Reading a nanobody interface with a polyketide cyclase/dehydrase

The target, a polyketide cyclase/dehydrase from leotiomyceta: MLLFSTLLAFVPLVFGNPSRYPIVDCTDVGLYSTPTYGLVDAVFSVCASITIKGTTKQVCDAILDFRRYSEWNTFVYNAIPPAGVDSPAQVRVGMPIRFSSTGIPPGSSSNATDIVTVVRRPLLTAWKNDELEALIGHSEHVSAFTPLGGGWTRYTHWQTQYGEKAREVLLPLKDHFQHQFEVLARDLKGYVERN

The starting binder, a nanobody numbered sequentially along its chain: QVQLVESGGGLVQAGGSLRLSCAASGRTSSIFTMGWFRQAPGKERESVAAIIFVVDFTHYADSVKGRFTISRDNSKNTVYLQMNSLKPEDTAVYYCAATKNFVTIFEDDFDYWGQGTQVTVSS

The two are predicted to dock like this:
Amino acid sequence: MLLFSTLLAFVPLVFGNPSRYPIVDCTDVGLYSTPTYGLVDAVFSVCASITIKGTTKQVCDAILDFRRYSEWNTFVYNAIPPAGVDSPAQVRVGMPIRFSSTGIPPGSSSNATDIVTVVRRPLLTAWKNDELEALIGHSEHVSAFTPLGGGWTRYTHWQTQYGEKAREVLLPLKDHFQHQFEVLARDLKGYVERN
Amino acid sequence: QVQLVESGGGLVQAGGSLRLSCAASGRTSSIFTMGWFRQAPGKERESVAAIIFVVDFTHYADSVKGRFTISRDNSKNTVYLQMNSLKPEDTAVYYCAATKNFVTIFEDDFDYWGQGTQVTVSS
């Protein structure tokens, strides 16, 4: 069957498991793919990147340590995982995380229950939200941790907003999303480097 | 603290119209979304309409689309619910609610609530 020939052509990509998703360079203008939704119905993306003195494990653990978000994160000022989930090591795909955020637009807040979609410690995490599809569409947030050697990490995170309601309601706020992603990246750097 | 006061409820015949008002006072600069909820006897409270101030976006429950219109005045301290083509199933206590959340229709996300105003639609 000709299908077996095409499947064999893709076998090397299975070993490149983090490369199944496009590598995101925040200097590229455009839409960024996400693990759950790809580019289907994508409306806009935001992306921030920063170099942090810390290993990928240290940076990834800080992102997964939801109960400590209020200590460092001025964008996502609270994150509540399920009862009994008290450490980064306990985070699993499928978990609901209740995030509280501010600044989109300035002076406002937002509550969202995201579902963890990817936990590939210490390289890649993601969570999605579709609880308000009829109002704002759906989204997925991705964090990537690239080792730079010498105990340094490049932290890159992006989010893509999907659906017609995202175009109507959220696209006018894109610059506020971008600013807050830059805020989170800077806050994370400060937190990891002082600890 | 924010206080919300509803007015404009009453008795109306089916096919008629009412206009509800909700006046907000106190620290209103923290309000980004206002909405109307209703609770019929023996039923759970449900979302009716919401207005998101920053983008002037409105959302309606399917059961009221095309019949109800939410709006606000230029002061941003008062919202209205224009209810046209009223049906007996629209009979409920109507509550105004407000939140600093940018966008929500979920009751649990609303921080401030009025005391409610009765709307009764007779057949």

The target site combines a loop (Ile104 to Ser108), a strand (Ser109 to Asn111) with nearby Arg98, and a largely hydrophobic, partly helical patch around Leu132, Leu135, Val169 and Leu173. The binder approaches with Phe32 in CDR1, residues 52 to 59 in CDR2, and residues 100 to 109 in CDR3. Every structure and outcome here is computed, not measured. Each question mutates the current lead, initially the starting binder.

1. Q: Is phenylalanine 32 to leucine, with threonine 104 to arginine, a predicted downgrade? A: Yes, a large one. Binder Phe32 lies against target Pro105, Gly107 and Ser108, while Thr104 grazes target Leu135. The variant has no reliable pose, so we can only suspect that the flat ring is missed or arginine fits poorly.

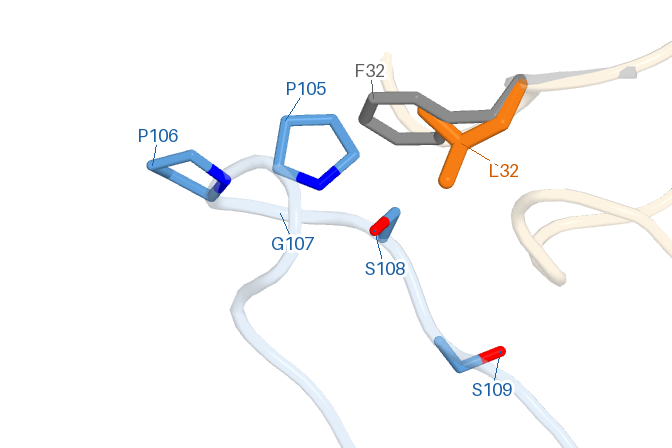
Phenylalanine 32 to leucine, overlaid on the earlier pose near target Pro105 to Ser109, with the old side chain gray, the new orange and the target blue. Here and below, any dashes link polar atoms that lie close in one sampled model; the text counts only contacts that most of the models share.

2. Q: Is predicted binding better after isoleucine 52 to leucine and phenylalanine 57 to lysine? A: Better, yes, and this becomes the current lead. Position 52 brushes target Val169 either way. Lys57 trades packing against target Lys165 and Val169 for light contact with Glu168 and Val169. Its charge may suit Glu168, but these contacts hardly explain the gain.

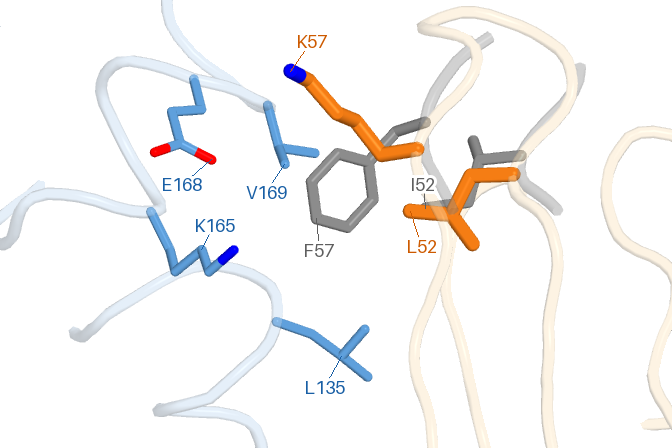
Isoleucine 52 to leucine and phenylalanine 57 to lysine, near target Leu135, Lys165, Glu168 and Val169.

3. Q: Do phenylalanine 32 to tryptophan and isoleucine 105 to tyrosine improve modelled binding? A: No, it declines. Trp32 keeps the loop contacts and hydrogen-bonds to target Gly107's backbone, while Tyr105 reaches target Leu132 as well as Leu135. Binder Lys57 pairs with target Glu168 but approaches the like-charged Lys165. Added contacts need not help.

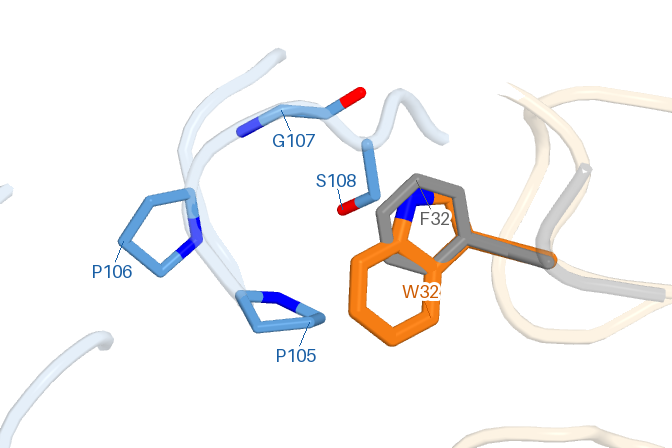
Phenylalanine 32 to tryptophan, beside target Pro105 to Ser108.

4. Q: Do phenylalanine 32 to threonine and phenylalanine 106 to tyrosine enhance predicted affinity? A: No, it is greatly diminished, and the pose is uncertain. Threonine offers the target loop little surface, and tyrosine adds a hydroxyl where binder Phe106 meets target Glu131 and Leu132. Either could be costly.

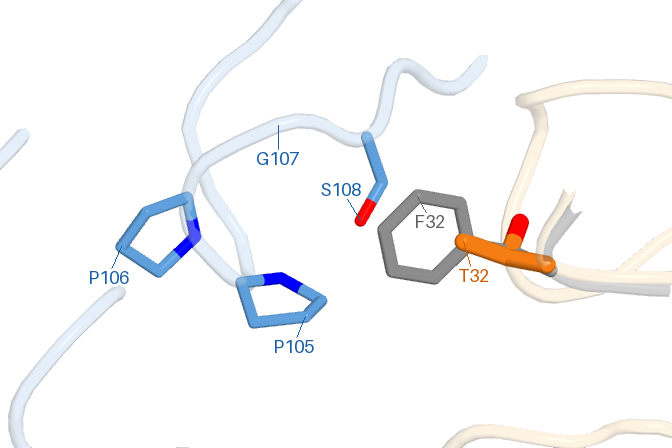
Phenylalanine 32 to threonine, beside target Pro105 to Ser108.

5. Q: Would valine 103 to isoleucine, with threonine 104 to tyrosine, outcompete the current lead? A: No, it is expected to lose heavily, and finds no convincing placement. Binder Val103 already rests on target Leu135 and Ile136, with Thr104 just beside Leu135. Enlarging both may crowd the helix.

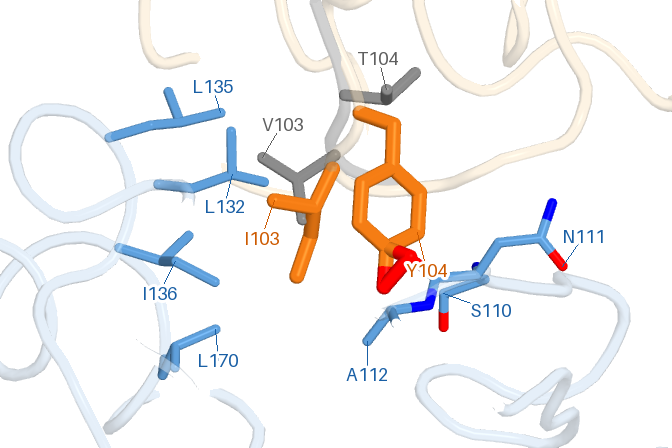
Valine 103 to isoleucine and threonine 104 to tyrosine, near target Leu132, Leu135 and Ile136.

6. Q: Valine 54 to threonine and phenylalanine 102 to alanine: predicted gain, loss or wash? A: Loss. Thr54 still meets target Pro105. Ala102 keeps the backbone hydrogen bond with target Ser109 but gives up the ring's packing against Pro105, Ser110, Leu170 and Leu173. Emptying that hydrophobic space is the likelier cause.

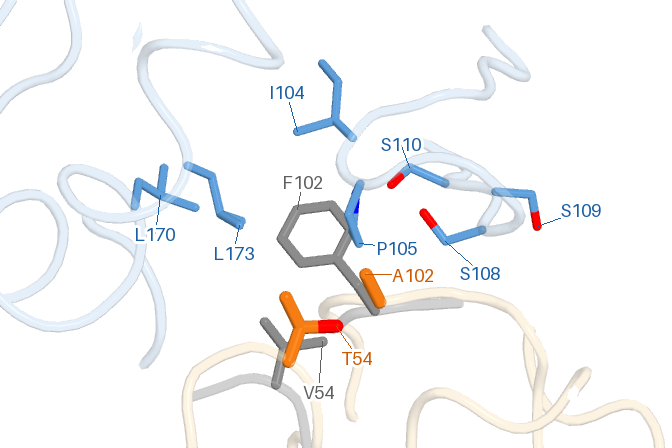
Valine 54 to threonine and phenylalanine 102 to alanine, near target Pro105, Ser110, Leu170 and Leu173.

7. Q: Should we expect a downgrade from lysine 57 to threonine and asparagine 101 to glycine? A: Yes, a severe one. Thr57 hydrogen-bonds to target Glu168 and leans on Val169, but Gly101 loses asparagine's hydrogen bonds to target Ser109 and the Ser110 backbone. Glycine may also loosen CDR3.

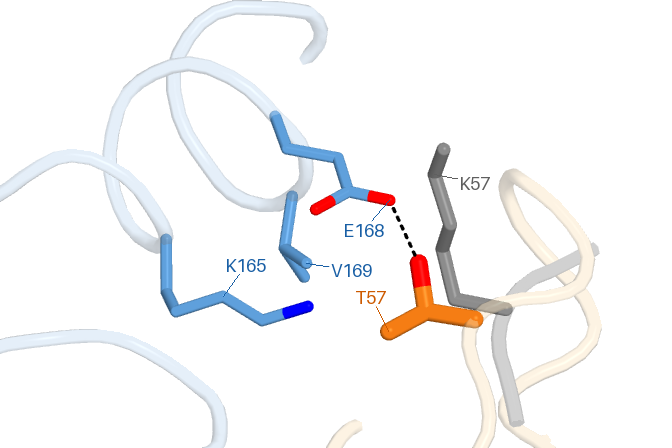
Lysine 57 to threonine, near target Lys165, Glu168 and Val169.

8. Q: Is computed binding better after asparagine 101 to arginine and threonine 104 to serine? A: No, it is worse. Ser104 still skims target Leu135. Arg101 hydrogen-bonds to target Ser109 but loses the Ser110 bond, and binder Lys100's backbone exchanges target Ser109 for Ser108. The longer side chain may disturb the strand pairing.

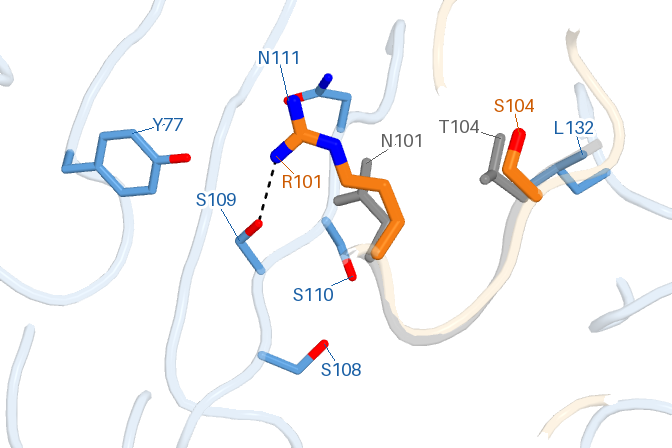
Asparagine 101 to arginine and threonine 104 to serine, near target Ser108 to Asn111 and Leu132.

9. Q: Does predicted binding improve with phenylalanine 102 to isoleucine and phenylalanine 106 to leucine? A: No, it declines sharply. Leu106 still covers target Glu131 and Leu132, but Ile102 retains only Pro105. Binder positions 100 and 102 both lose their backbone bonds with target Ser109, suggesting that hydrophobicity without the ring's shape is insufficient.

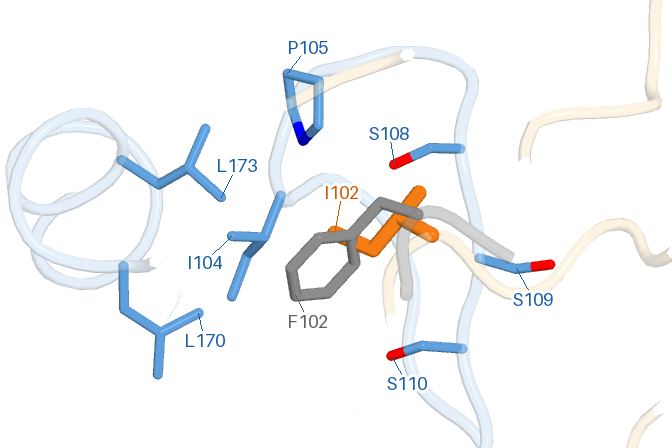
Phenylalanine 102 to isoleucine, near target Pro105, Ser109, Leu170 and Leu173.

10. Q: Is modelled affinity enhanced by phenylalanine 32 to tyrosine and isoleucine 105 to tyrosine? A: No, diminished. Tyr32 keeps target Gly107 and Ser108 but slips off Pro105, and Tyr105 again spans target Leu132 and Leu135. Tyr105 is shared with variant 3, making it a suspect, though never tested alone.

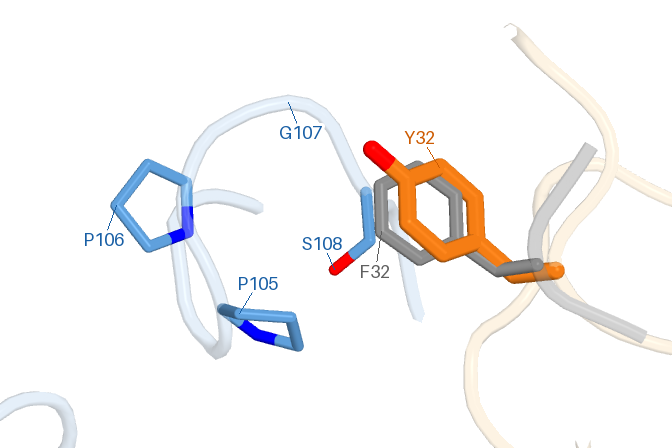
Phenylalanine 32 to tyrosine, beside target Pro105 to Ser108.

11. Q: Would phenylalanine 32 to tyrosine, with asparagine 101 to proline, outcompete the current lead? A: No, it is predicted to lose badly, without a dependable pose. Proline cannot reproduce asparagine's hydrogen bonds to the target strand, and may bend the binder backbone where it pairs with target Ser109.

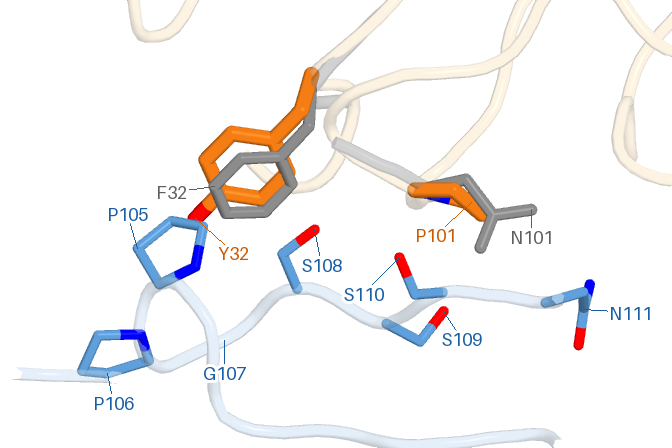
Phenylalanine 32 to tyrosine and asparagine 101 to proline, along target Pro105 to Asn111.

12. Q: Histidine 59 to lysine and phenylalanine 106 to tryptophan: computed gain, loss or wash? A: A large loss, with the pose unresolved. Lysine puts a charge where binder His59 rests on target Leu135, and tryptophan may be too bulky against target Glu131 and Leu132.

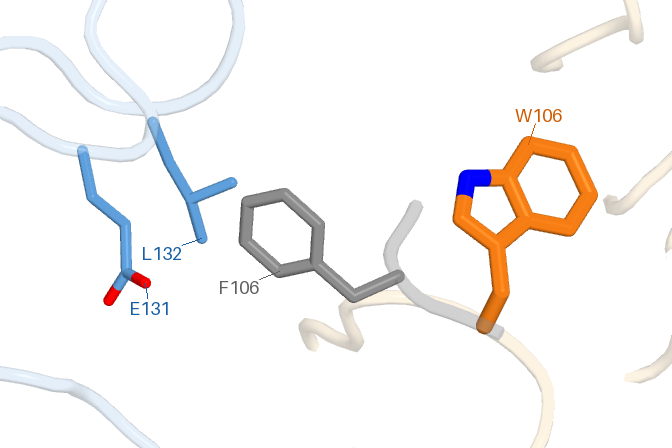
Phenylalanine 106 to tryptophan, beside target Glu131 and Leu132.

13. Q: Is histidine 59 to lysine, with phenylalanine 102 to arginine, a predicted downgrade? A: Yes, a steep one, with no trustworthy placement. Both mutations bring charge to hydrophobic surfaces, Lys59 toward target Leu135 and Arg102 toward Leu170 and Leu173. Shedding water there is probably expensive.

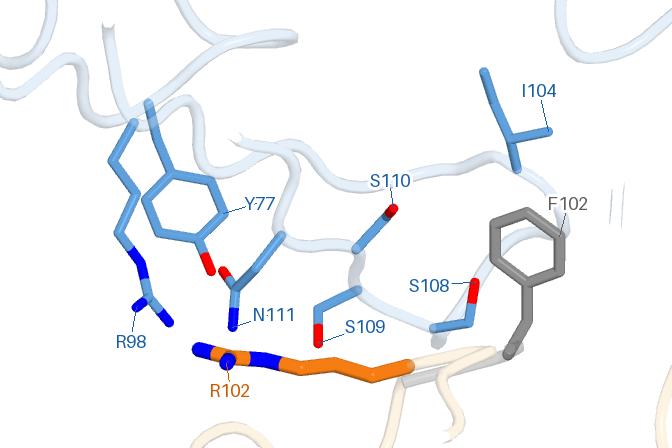
Phenylalanine 102 to arginine, overlaid on the earlier pose near target Arg98 and Ser108 to Asn111.

14. Q: Is predicted binding better after phenylalanine 32 to tyrosine and valine 103 to alanine? A: No, about unchanged, so the current lead stays. Tyr32 keeps the loop packing and hydrogen-bonds to target Pro106's backbone. Ala103 keeps target Leu135 but loses Ile136. Binder Leu52 and His59 gain target Leu135 and Ala134 respectively, while Ile105 leaves Leu135. The exchanges may cancel.

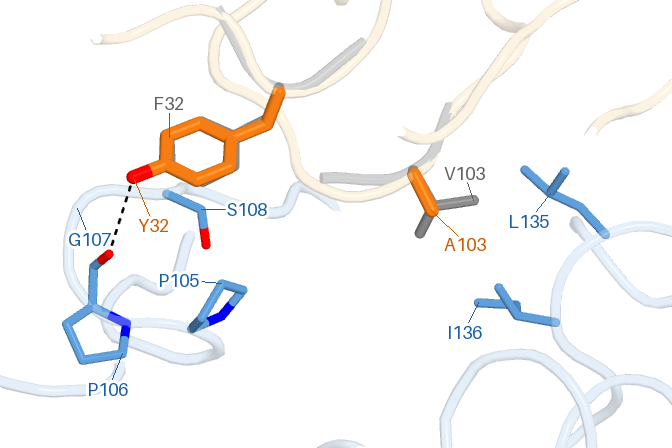
Phenylalanine 32 to tyrosine and valine 103 to alanine, near target Pro105 to Ser108, Leu135 and Ile136.

15. Q: Do isoleucine 105 to aspartate and aspartate 109 to threonine improve modelled binding? A: No, it falls steeply, and no clear pose emerges. Binder Asp105 would face target Leu135 with a charge. Thr109 cannot replace aspartate's salt bridge to target Arg98, and may forfeit its hydrogen bond to Asn111.

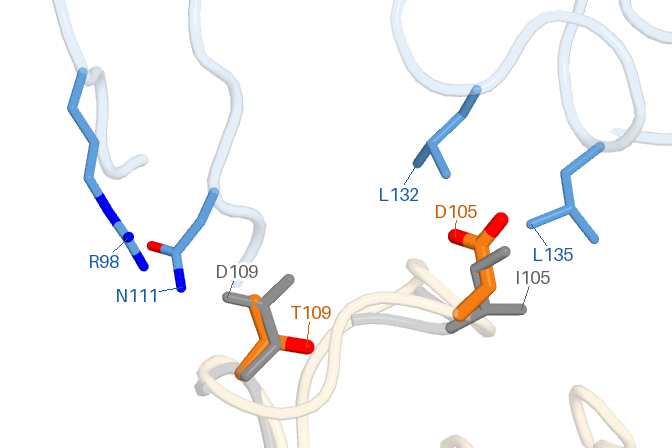
Isoleucine 105 to aspartate and aspartate 109 to threonine, overlaid on the earlier pose near target Arg98, Asn111, Leu132 and Leu135.

16. Q: Do lysine 100 to arginine and valine 103 to alanine enhance predicted affinity? A: Yes, enhanced, and both mutations enter the current lead. Arg100 preserves the packing and backbone bond with target Ser109. Ala103 only brushes target Leu132, Leu135 and Ile136, while binder Leu52 settles onto target Leu135 and Val169, and His59 onto Ala134. As in variant 14, alanine may let CDR2 approach, though neither mutation is isolated.

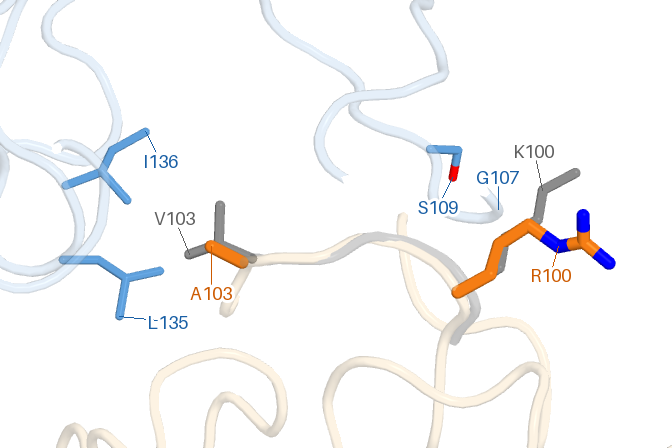
Lysine 100 to arginine and valine 103 to alanine, near target Ser109, Leu135 and Ile136.

17. Q: Would phenylalanine 32 to glutamine, with alanine 103 to phenylalanine, outcompete the current lead? A: No, it is expected to fall far behind, with its position uncertain. Glutamine removes the ring from the target loop, and Phe103 may crowd target Leu135 and Ile136.

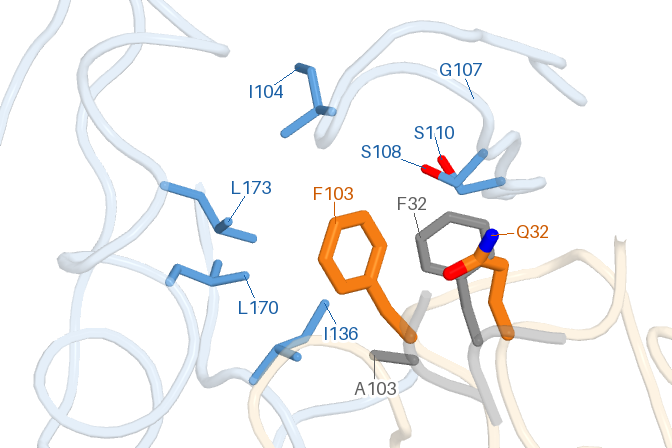
Phenylalanine 32 to glutamine and alanine 103 to phenylalanine, near target Gly107, Ser108, Ile136 and Leu170.

18. Q: Phenylalanine 32 to tyrosine and asparagine 101 to glutamate: predicted gain, loss or wash? A: A heavy loss. Tyr32 leaves target Pro105. Where Asn101 now only skims the strand, Glu101 packs against target Ser110 and Asn111 and hydrogen-bonds to Asn111. Binder Asp109 loses its own Asn111 bond, so the acids may compete, and binder Val55 loses target Val169.

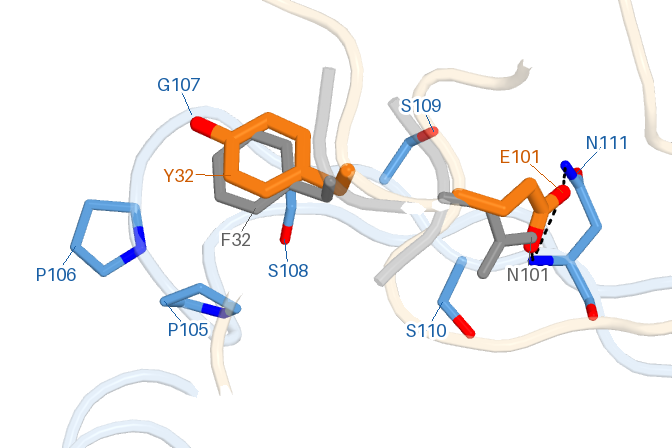
Phenylalanine 32 to tyrosine and asparagine 101 to glutamate, along target Pro105 to Asn111.

The best design overall is variant 16, carrying Leu52, Lys57, Arg100 and Ala103. It is predicted to bind far better than the start, with moderate confidence in its interface.

Its sequence: QVQLVESGGGLVQAGGSLRLSCAASGRTSSIFTMGWFRQAPGKERESVAAILFVVDKTHYADSVKGRFTISRDNSKNTVYLQMNSLKPEDTAVYYCAATRNFATIFEDDFDYWGQGTQVTVSS

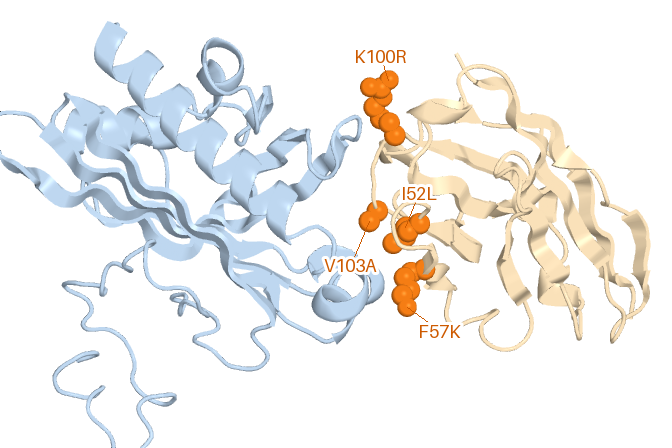
The final complex, with the target pale blue, the binder pale orange and the changed side chains as orange spheres.

What does this target want? Since mutations came in pairs, single-position lessons are inferences. The predictions favor binder Phe102 against target Pro105, Leu170 and Leu173, with the backbones of 100 and 102 bonded to target Ser109. They favor keeping Asn101, and Asp109 paired with target Arg98. Flat rings suit binder 32, on the target loop, and 106, against target Leu132, with phenylalanine preferred at both. Around the target's Leu135 and Val169 they favor binder Leu52, His59, Lys57 and a small residue at 103, alongside Arg100 on the strand and Ile105 on Leu132. They disfavor added bulk at binder 103 to 106, charge at 59, 102 or 105, and extra hydrogen bonds bought by disturbing existing ones.